# Side-chain swaps in a minibinder against a lactococcin 972 family bacteriocin

A tryptophan on a β-strand stood out at the modelled binding site of this lactococcin 972 family bacteriocin from Lactobacillus. The site also included hydrophobic loops, a short helix and a pair of lysines. The structures here were predicted, and every binding outcome was computed from them rather than measured.

Target sequence: MIEEQWTATHSSPLFSAFYLSSGKHVRHPAEGGKWTYGFWNAKVHSEYKVNKKHGSTVVYIDIKGKKHKQRSIDTAAGKTSIAEVWAINLPKTVDRYYYRVVK

Starting minibinder, 84 residues: MSYEEKRRFLRELLEKGKLSALYEIAYYVVDPSEEIKKLFTDFYMLIVSRAKAEGIKDVNVPLSEREREALKRLIEKLEEELAQ

In silico complex, binder last:
């Protein structure tokens, strides 16, 4: 399981640190497939498609330190697994993105 | 913060009517109901779209009419939930 962590930087009152299109980050894991993750549309996302049984997970830690997690079901080869949680990125919030291969 | 202080704060955000409301209100929508999530997301997306389109970098600029209406709906719902 590869873990990527993105933390919203503390912003001035300007919008730069809330960069609201954190962008879709695309990786091609050694296990194969295409892993897309990031923050967009007010949600933390992890999406994974691979020709193996697989899944994806996100964790958002809010400004008060509460964890909000979604773990996808184990997903059939060739289908896209999706995990997402609603989030507001502020200074000291934490976005964590995960993918997994089952076997 | 008491119920009355929260309600006053929310009304002051609407009265000021500035983009800074996005940051200021966000601290009060932690662990929100599903409806609050929707209303906040509507407000958030309007601001993101306009800020990108116009290159806005200063949060002291006025909200557009659409943004102000979205903020009003969000605040009314927050007040309703606080009263329960």
């Amino acid at each position: 399981m590869i873990e990527e962590q993105w933390t919203a930087t503390h912003s001035s009152p300007l919008f730069s640190a809330f960069y609201l299109s954190s962008g879709k980050h695309v990786r091609h894991p050694a296990e194969g497939g295409k892993w897309t993750y990031g923050f967009w549309n007010a949600k933390v996302h992890s999406e994974y498609k691979v020709n193996k049984k697989h899944g994806s997970t996100v964790v958002y830690i809010d400004i008060k330190g509460k964890k909000h997690k979604q773990r996808s079901i184990d997903t059939a080869a060739g289908k896209t697994s999706i995990a997402e949680v609603w989030a507001i990125n502020l200074p000291k919030t934490v976005d964590r993105y995960y993918y997994r291969v089952v076997k | 913060m008491s119920y009355e202080e929260k309600r006053r704060f929310l009304r002051e955000l609407l009265e000021k009517g500035k983009l800074s409301a996005l940051y200021e209100i966000a601290y009060y929508v932690v662990d929100p109901s599903e409806e609050i999530k929707k209303l906040f997301t509507d407000f958030y997306m309007l601001i993101v779209s306009r800020a990108k389109a116009e290159g806005i970098k200063d949060v002291n600029v006025p909200l557009s009419e659409r943004e102000r209406e979205a903020l009003k709906r969000l605040i009314e719902k927050l007040e309703e939930e606080l009263a329960q």

At the start, binder helix 2 lay against target F15, I63, I88 and L90, and the following loop reached target K64 and K66. Helix 3 ran from target W86 toward L20 and F15. Each mutant was made from the template, meaning the best design so far, and all swaps were in the binder.

1. T41→A, in helix 3, was predicted to be damaging. The threonine had rested against target A42 and hydrogen-bonded to target W86. Alanine has no hydroxyl to make that bond, which may explain why the mutant could not be placed reliably on the target.

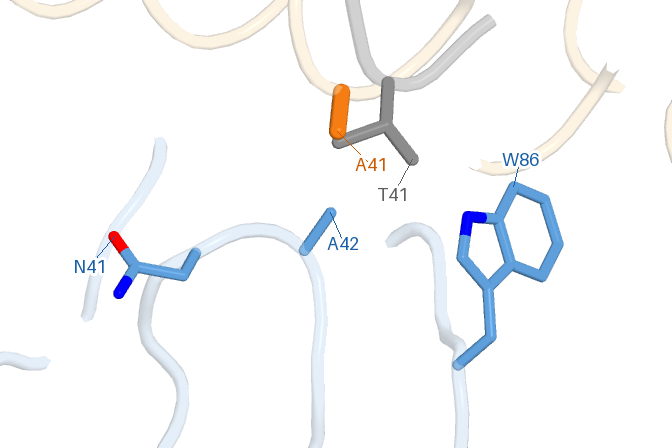
T41→A beside target N41, A42 and W86, with the old side chain gray, the new one orange and target residues blue. These views use one predicted model apiece and draw its polar contacts as dashes; only those that persist from model to model count as bonds in the text.

2. K37→T, a turn earlier in helix 3, was also predicted to be damaging. The lysine had lain against target W86, whereas the mutant had no dependable binding mode. A short, branched threonine probably could not cover the indole ring as a long, flexible lysine did.

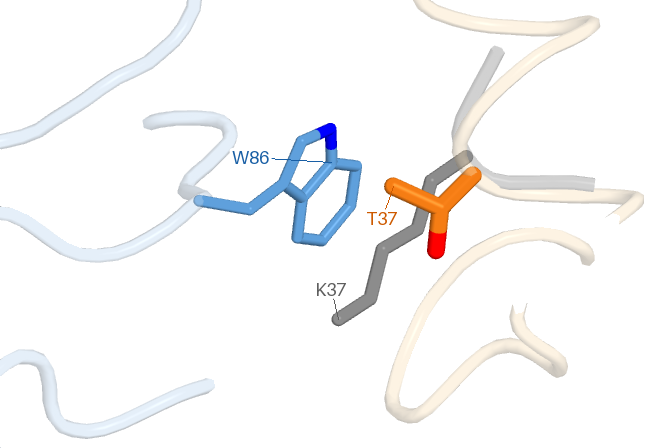
K37→T beside target W86.

3. P32→E/F40→K was predicted to be severely damaging. Loop residue P32 had touched target W86, and F40 in helix 3 had touched target W86 and I88. No trustworthy complex emerged. Placing charges against this nonpolar patch was a plausible cause, though the effects of the two swaps could not be separated.

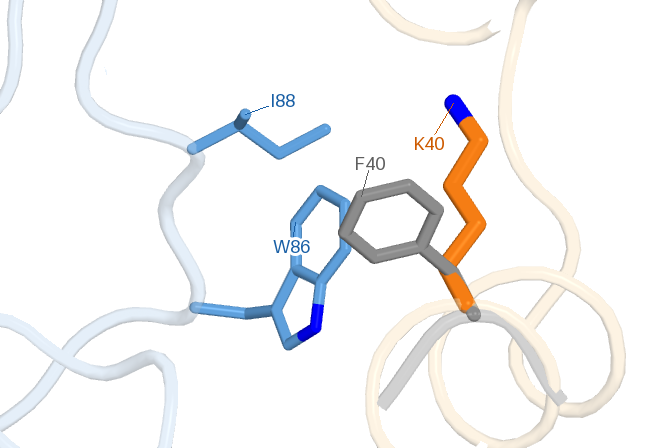
F40→K, overlaid on the template's pose, with target W86 and I88.

4. D31→S, in the loop after helix 2, was predicted to be tolerated, with essentially no change. A salt bridge to target K66 became a hydrogen bond to the same lysine, suggesting that a neutral polar partner could serve there. The template kept D31.

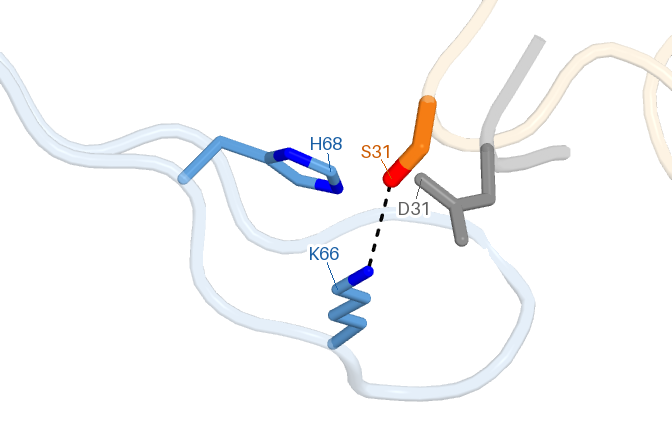
D31→S with target K66 and H68.

5. The prediction for T41→V was damaging. Valine is close to threonine in shape but cannot hydrogen-bond to target W86 through its side chain, and the mutant's placement was uncertain. Together with the alanine result, this pointed to the hydroxyl, more than bulk, as the useful feature.

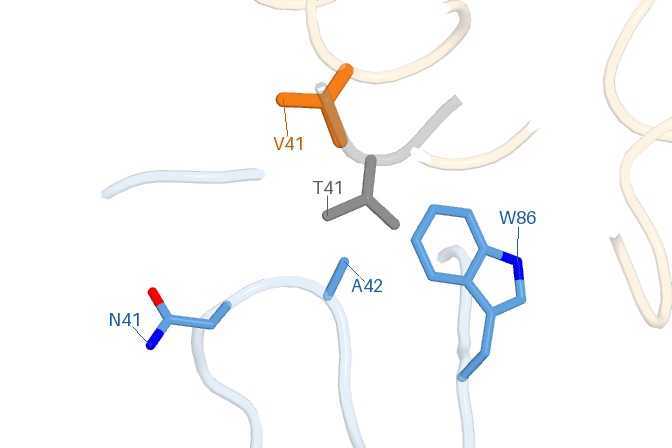
T41→V with target N41, A42 and W86.

6. K37→L came out as damaging in the prediction. Although leucine might seem a natural neighbor for target W86, no convincing bound arrangement was found. Hydrophobicity alone apparently did not replace lysine's reach or its positive charge, which can interact favorably with an aromatic ring.

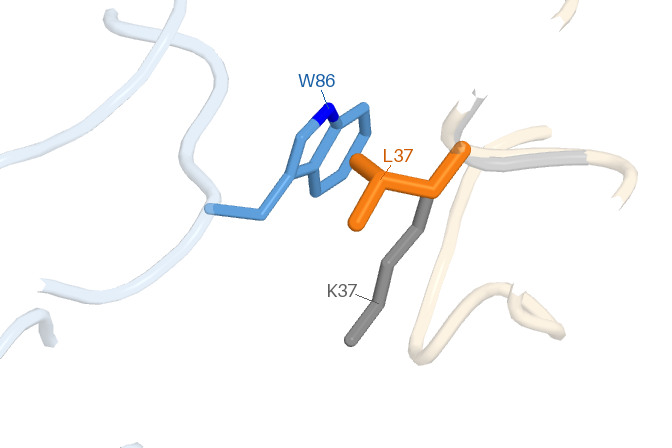
K37→L, overlaid on the template's pose, beside target W86.

7. K37→F/V59→F was predicted to be damaging. In the template, K37 had met target W86 and loop residue V59 had met target F15. The mutant's position was too uncertain to show where either new ring went, so neither swap could be singled out.

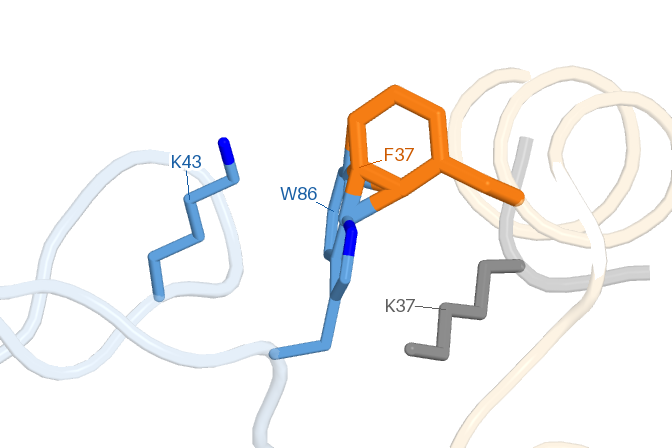
K37→F with target K43 and W86.

8. For K37→A, the computed effect was damaging. Alanine removed most of the side chain that had lain on target W86, and the complex was no longer well defined. Because alanine suits helices, lost contact seemed a likelier cause than a weakened helix.

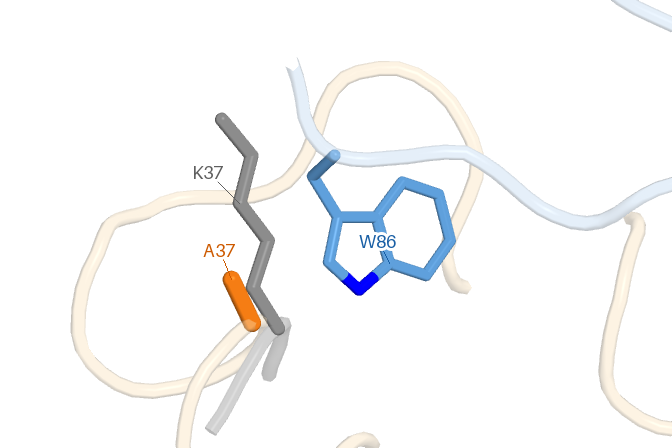
K37→A beside target W86.

9. V30→S/R66→E was predicted to be strongly advantageous. Loop residue V30 had simply leaned on target K64, while serine hydrogen-bonded to it. Position 66, in helix 4, had no lasting target contact before or after. The binder also shifted, and its Y44 left target L20 and gained a hydrogen bond to the backbone of target Y19. The new bond to target K64 was an appealing explanation, but neither swap was tested alone. Both entered the template.

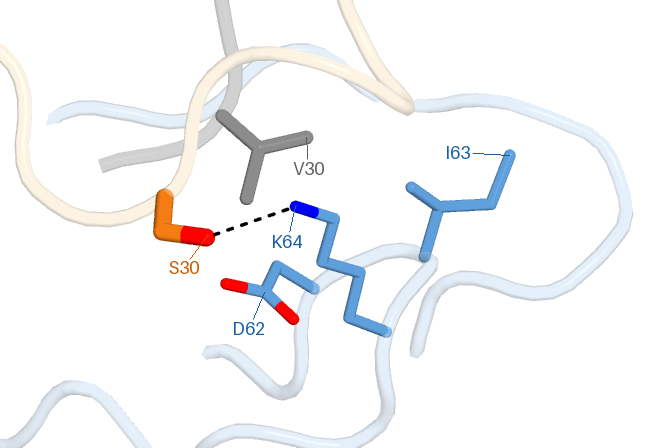
V30→S with target D62, I63 and K64.

10. T41→A, repeated on the new template, was predicted to be severely damaging. The threonine's hydrogen bond to target W86 had survived the shift, and without it the binder again lacked a reliable placement. The newly gained contacts evidently did not compensate.

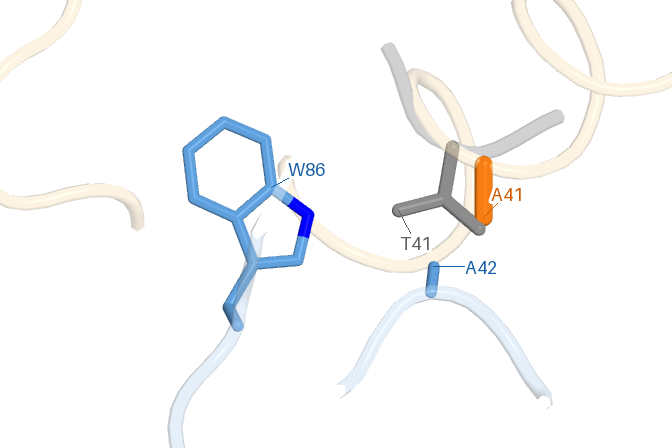
T41→A with target A42 and W86.

11. In helix 2, L22→M had a damaging predicted effect. Leucine had contacted target L90, but methionine met target L20 instead, and the binder moved. Its S30 gained contacts with target D62 and K64, while Y44 switched its hydrogen bond from the backbone of target Y19 to that of L20. Binder Y23 lost target P91 and Y44 lost target I88, so the lost packing seemed to outweigh the gains.

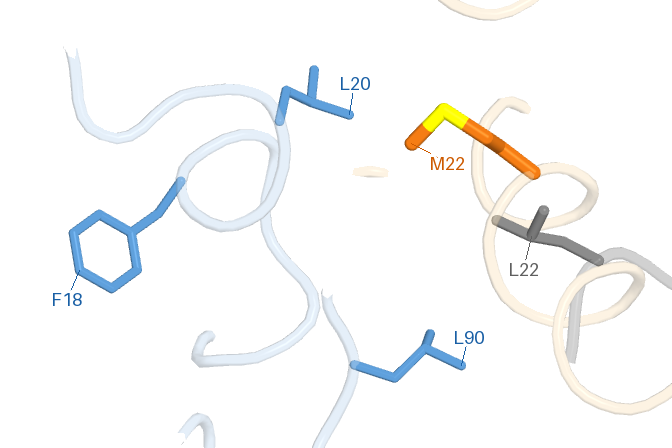
L22→M with target F18, L20 and L90.

12. Y27→I, also in helix 2, was predicted to be damaging. Isoleucine retained the contact with target I63 and the backbone hydrogen bond to target K64, but no longer packed against that lysine. The longer aromatic side chain probably covered this loop better.

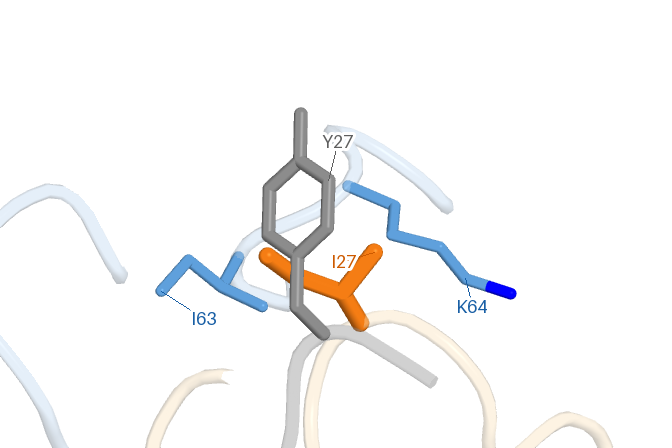
Y27→I with target I63 and K64.

13. The prediction for F40→M was advantageous. Methionine stayed against target W86 but gave up the contact with target I88, and binder V29 gained a backbone hydrogen bond to target K64. A more flexible nonpolar side chain may have let the nearby loop settle. M40 was carried forward.

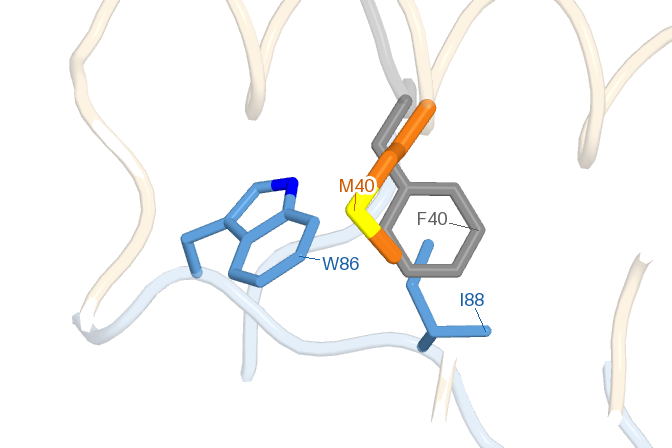
F40→M with target W86 and I88.

14. K52→L, toward the end of helix 3, was predicted to be advantageous. Lysine had touched target F18, whereas leucine nestled against target F15, S16 and A17. An uncharged, hydrophobic side chain likely suited this largely nonpolar stretch better. L52 joined the template.

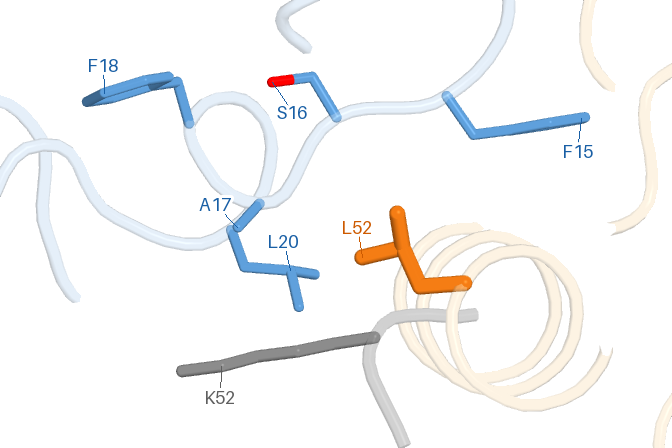
K52→L with target F15, S16, A17, F18 and L20.

15. K37→P was computed to be severely damaging. The lysine that had lain on target W86 was gone, and no credible complex remained. Proline lacks a backbone amide hydrogen, so it may also have distorted helix 3.

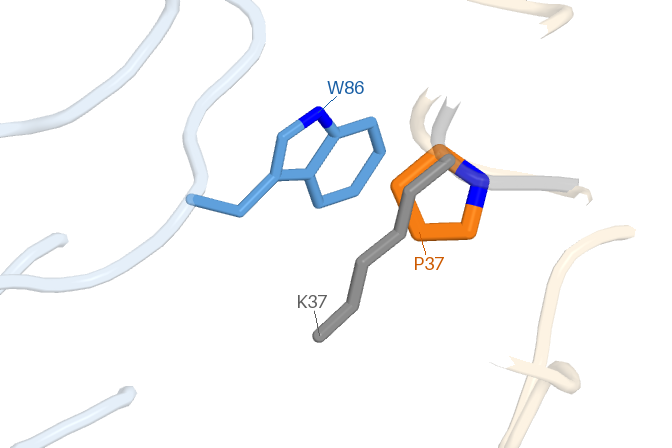
K37→P, overlaid on the template's pose, beside target W86.

16. Y23→N, in helix 2, was predicted to be damaging. Tyrosine had hydrogen-bonded to the backbone of target L14 while lying against target I63, L90 and P91. Asparagine only grazed target L90, and binder Y44 lost its own contact with that leucine. The small amide was presumably too short to bridge these loops.

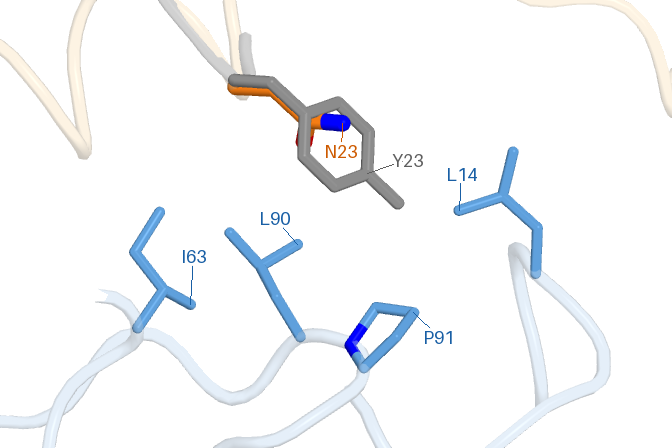
Y23→N with target L14, I63, L90 and P91.

17. Together, K37→A/L52→M were predicted to be damaging. Alanine still touched target W86 and added a backbone hydrogen bond to it. Methionine kept target S16 and A17 but lost target F15, which binder Y23 picked up. The contacts did not clearly explain the result. K37→A had been unfavorable on the starting design, but either swap could have contributed here.

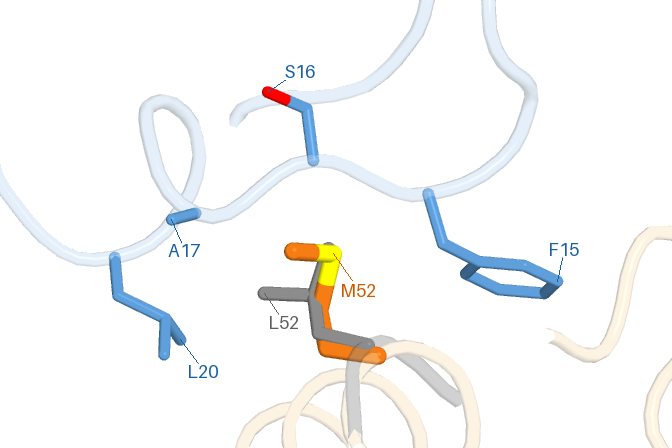
L52→M with target F15, S16, A17 and L20.

The best design overall was mutant 14, carrying V30→S/F40→M/K52→L/R66→E. It was predicted to bind far better than the starting design, and its interface was modelled with confidence.

Final sequence: MSYEEKRRFLRELLEKGKLSALYEIAYYVSDPSEEIKKLMTDFYMLIVSRALAEGIKDVNVPLSEEEREALKRLIEKLEEELAQ

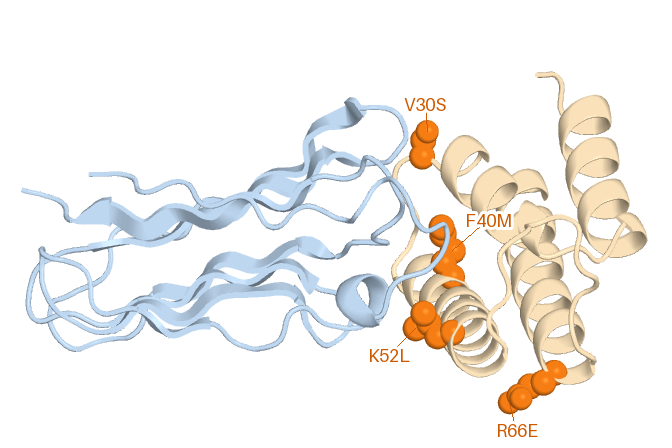
The final complex, with the target pale blue, the binder pale orange and side chains that differ from the start as orange spheres.

Around target W86, the predictions favored a binder with a hydrogen-bonding threonine at 41, a long lysine at 37 and a flexible, nonpolar methionine at 40, with P32 alongside. At target K64 and K66, they favored an aromatic side chain at 27 and polar loop residues: aspartate or serine at 31, and serine at 30, which was only tested together with E66.

Across the target's hydrophobic loops, the predictions favored leucine at binder position 22, tyrosine at 23 and leucine at 52. Binder Y44 also bonded to the backbone of target Y19 and N89 in the final model, though it was never swapped. The changes to avoid, by these predictions, were removing the hydroxyl at 41, shrinking the tyrosines at 23 or 27, putting methionine at 22, charging 32 and 40 together, and replacing K37, especially with proline.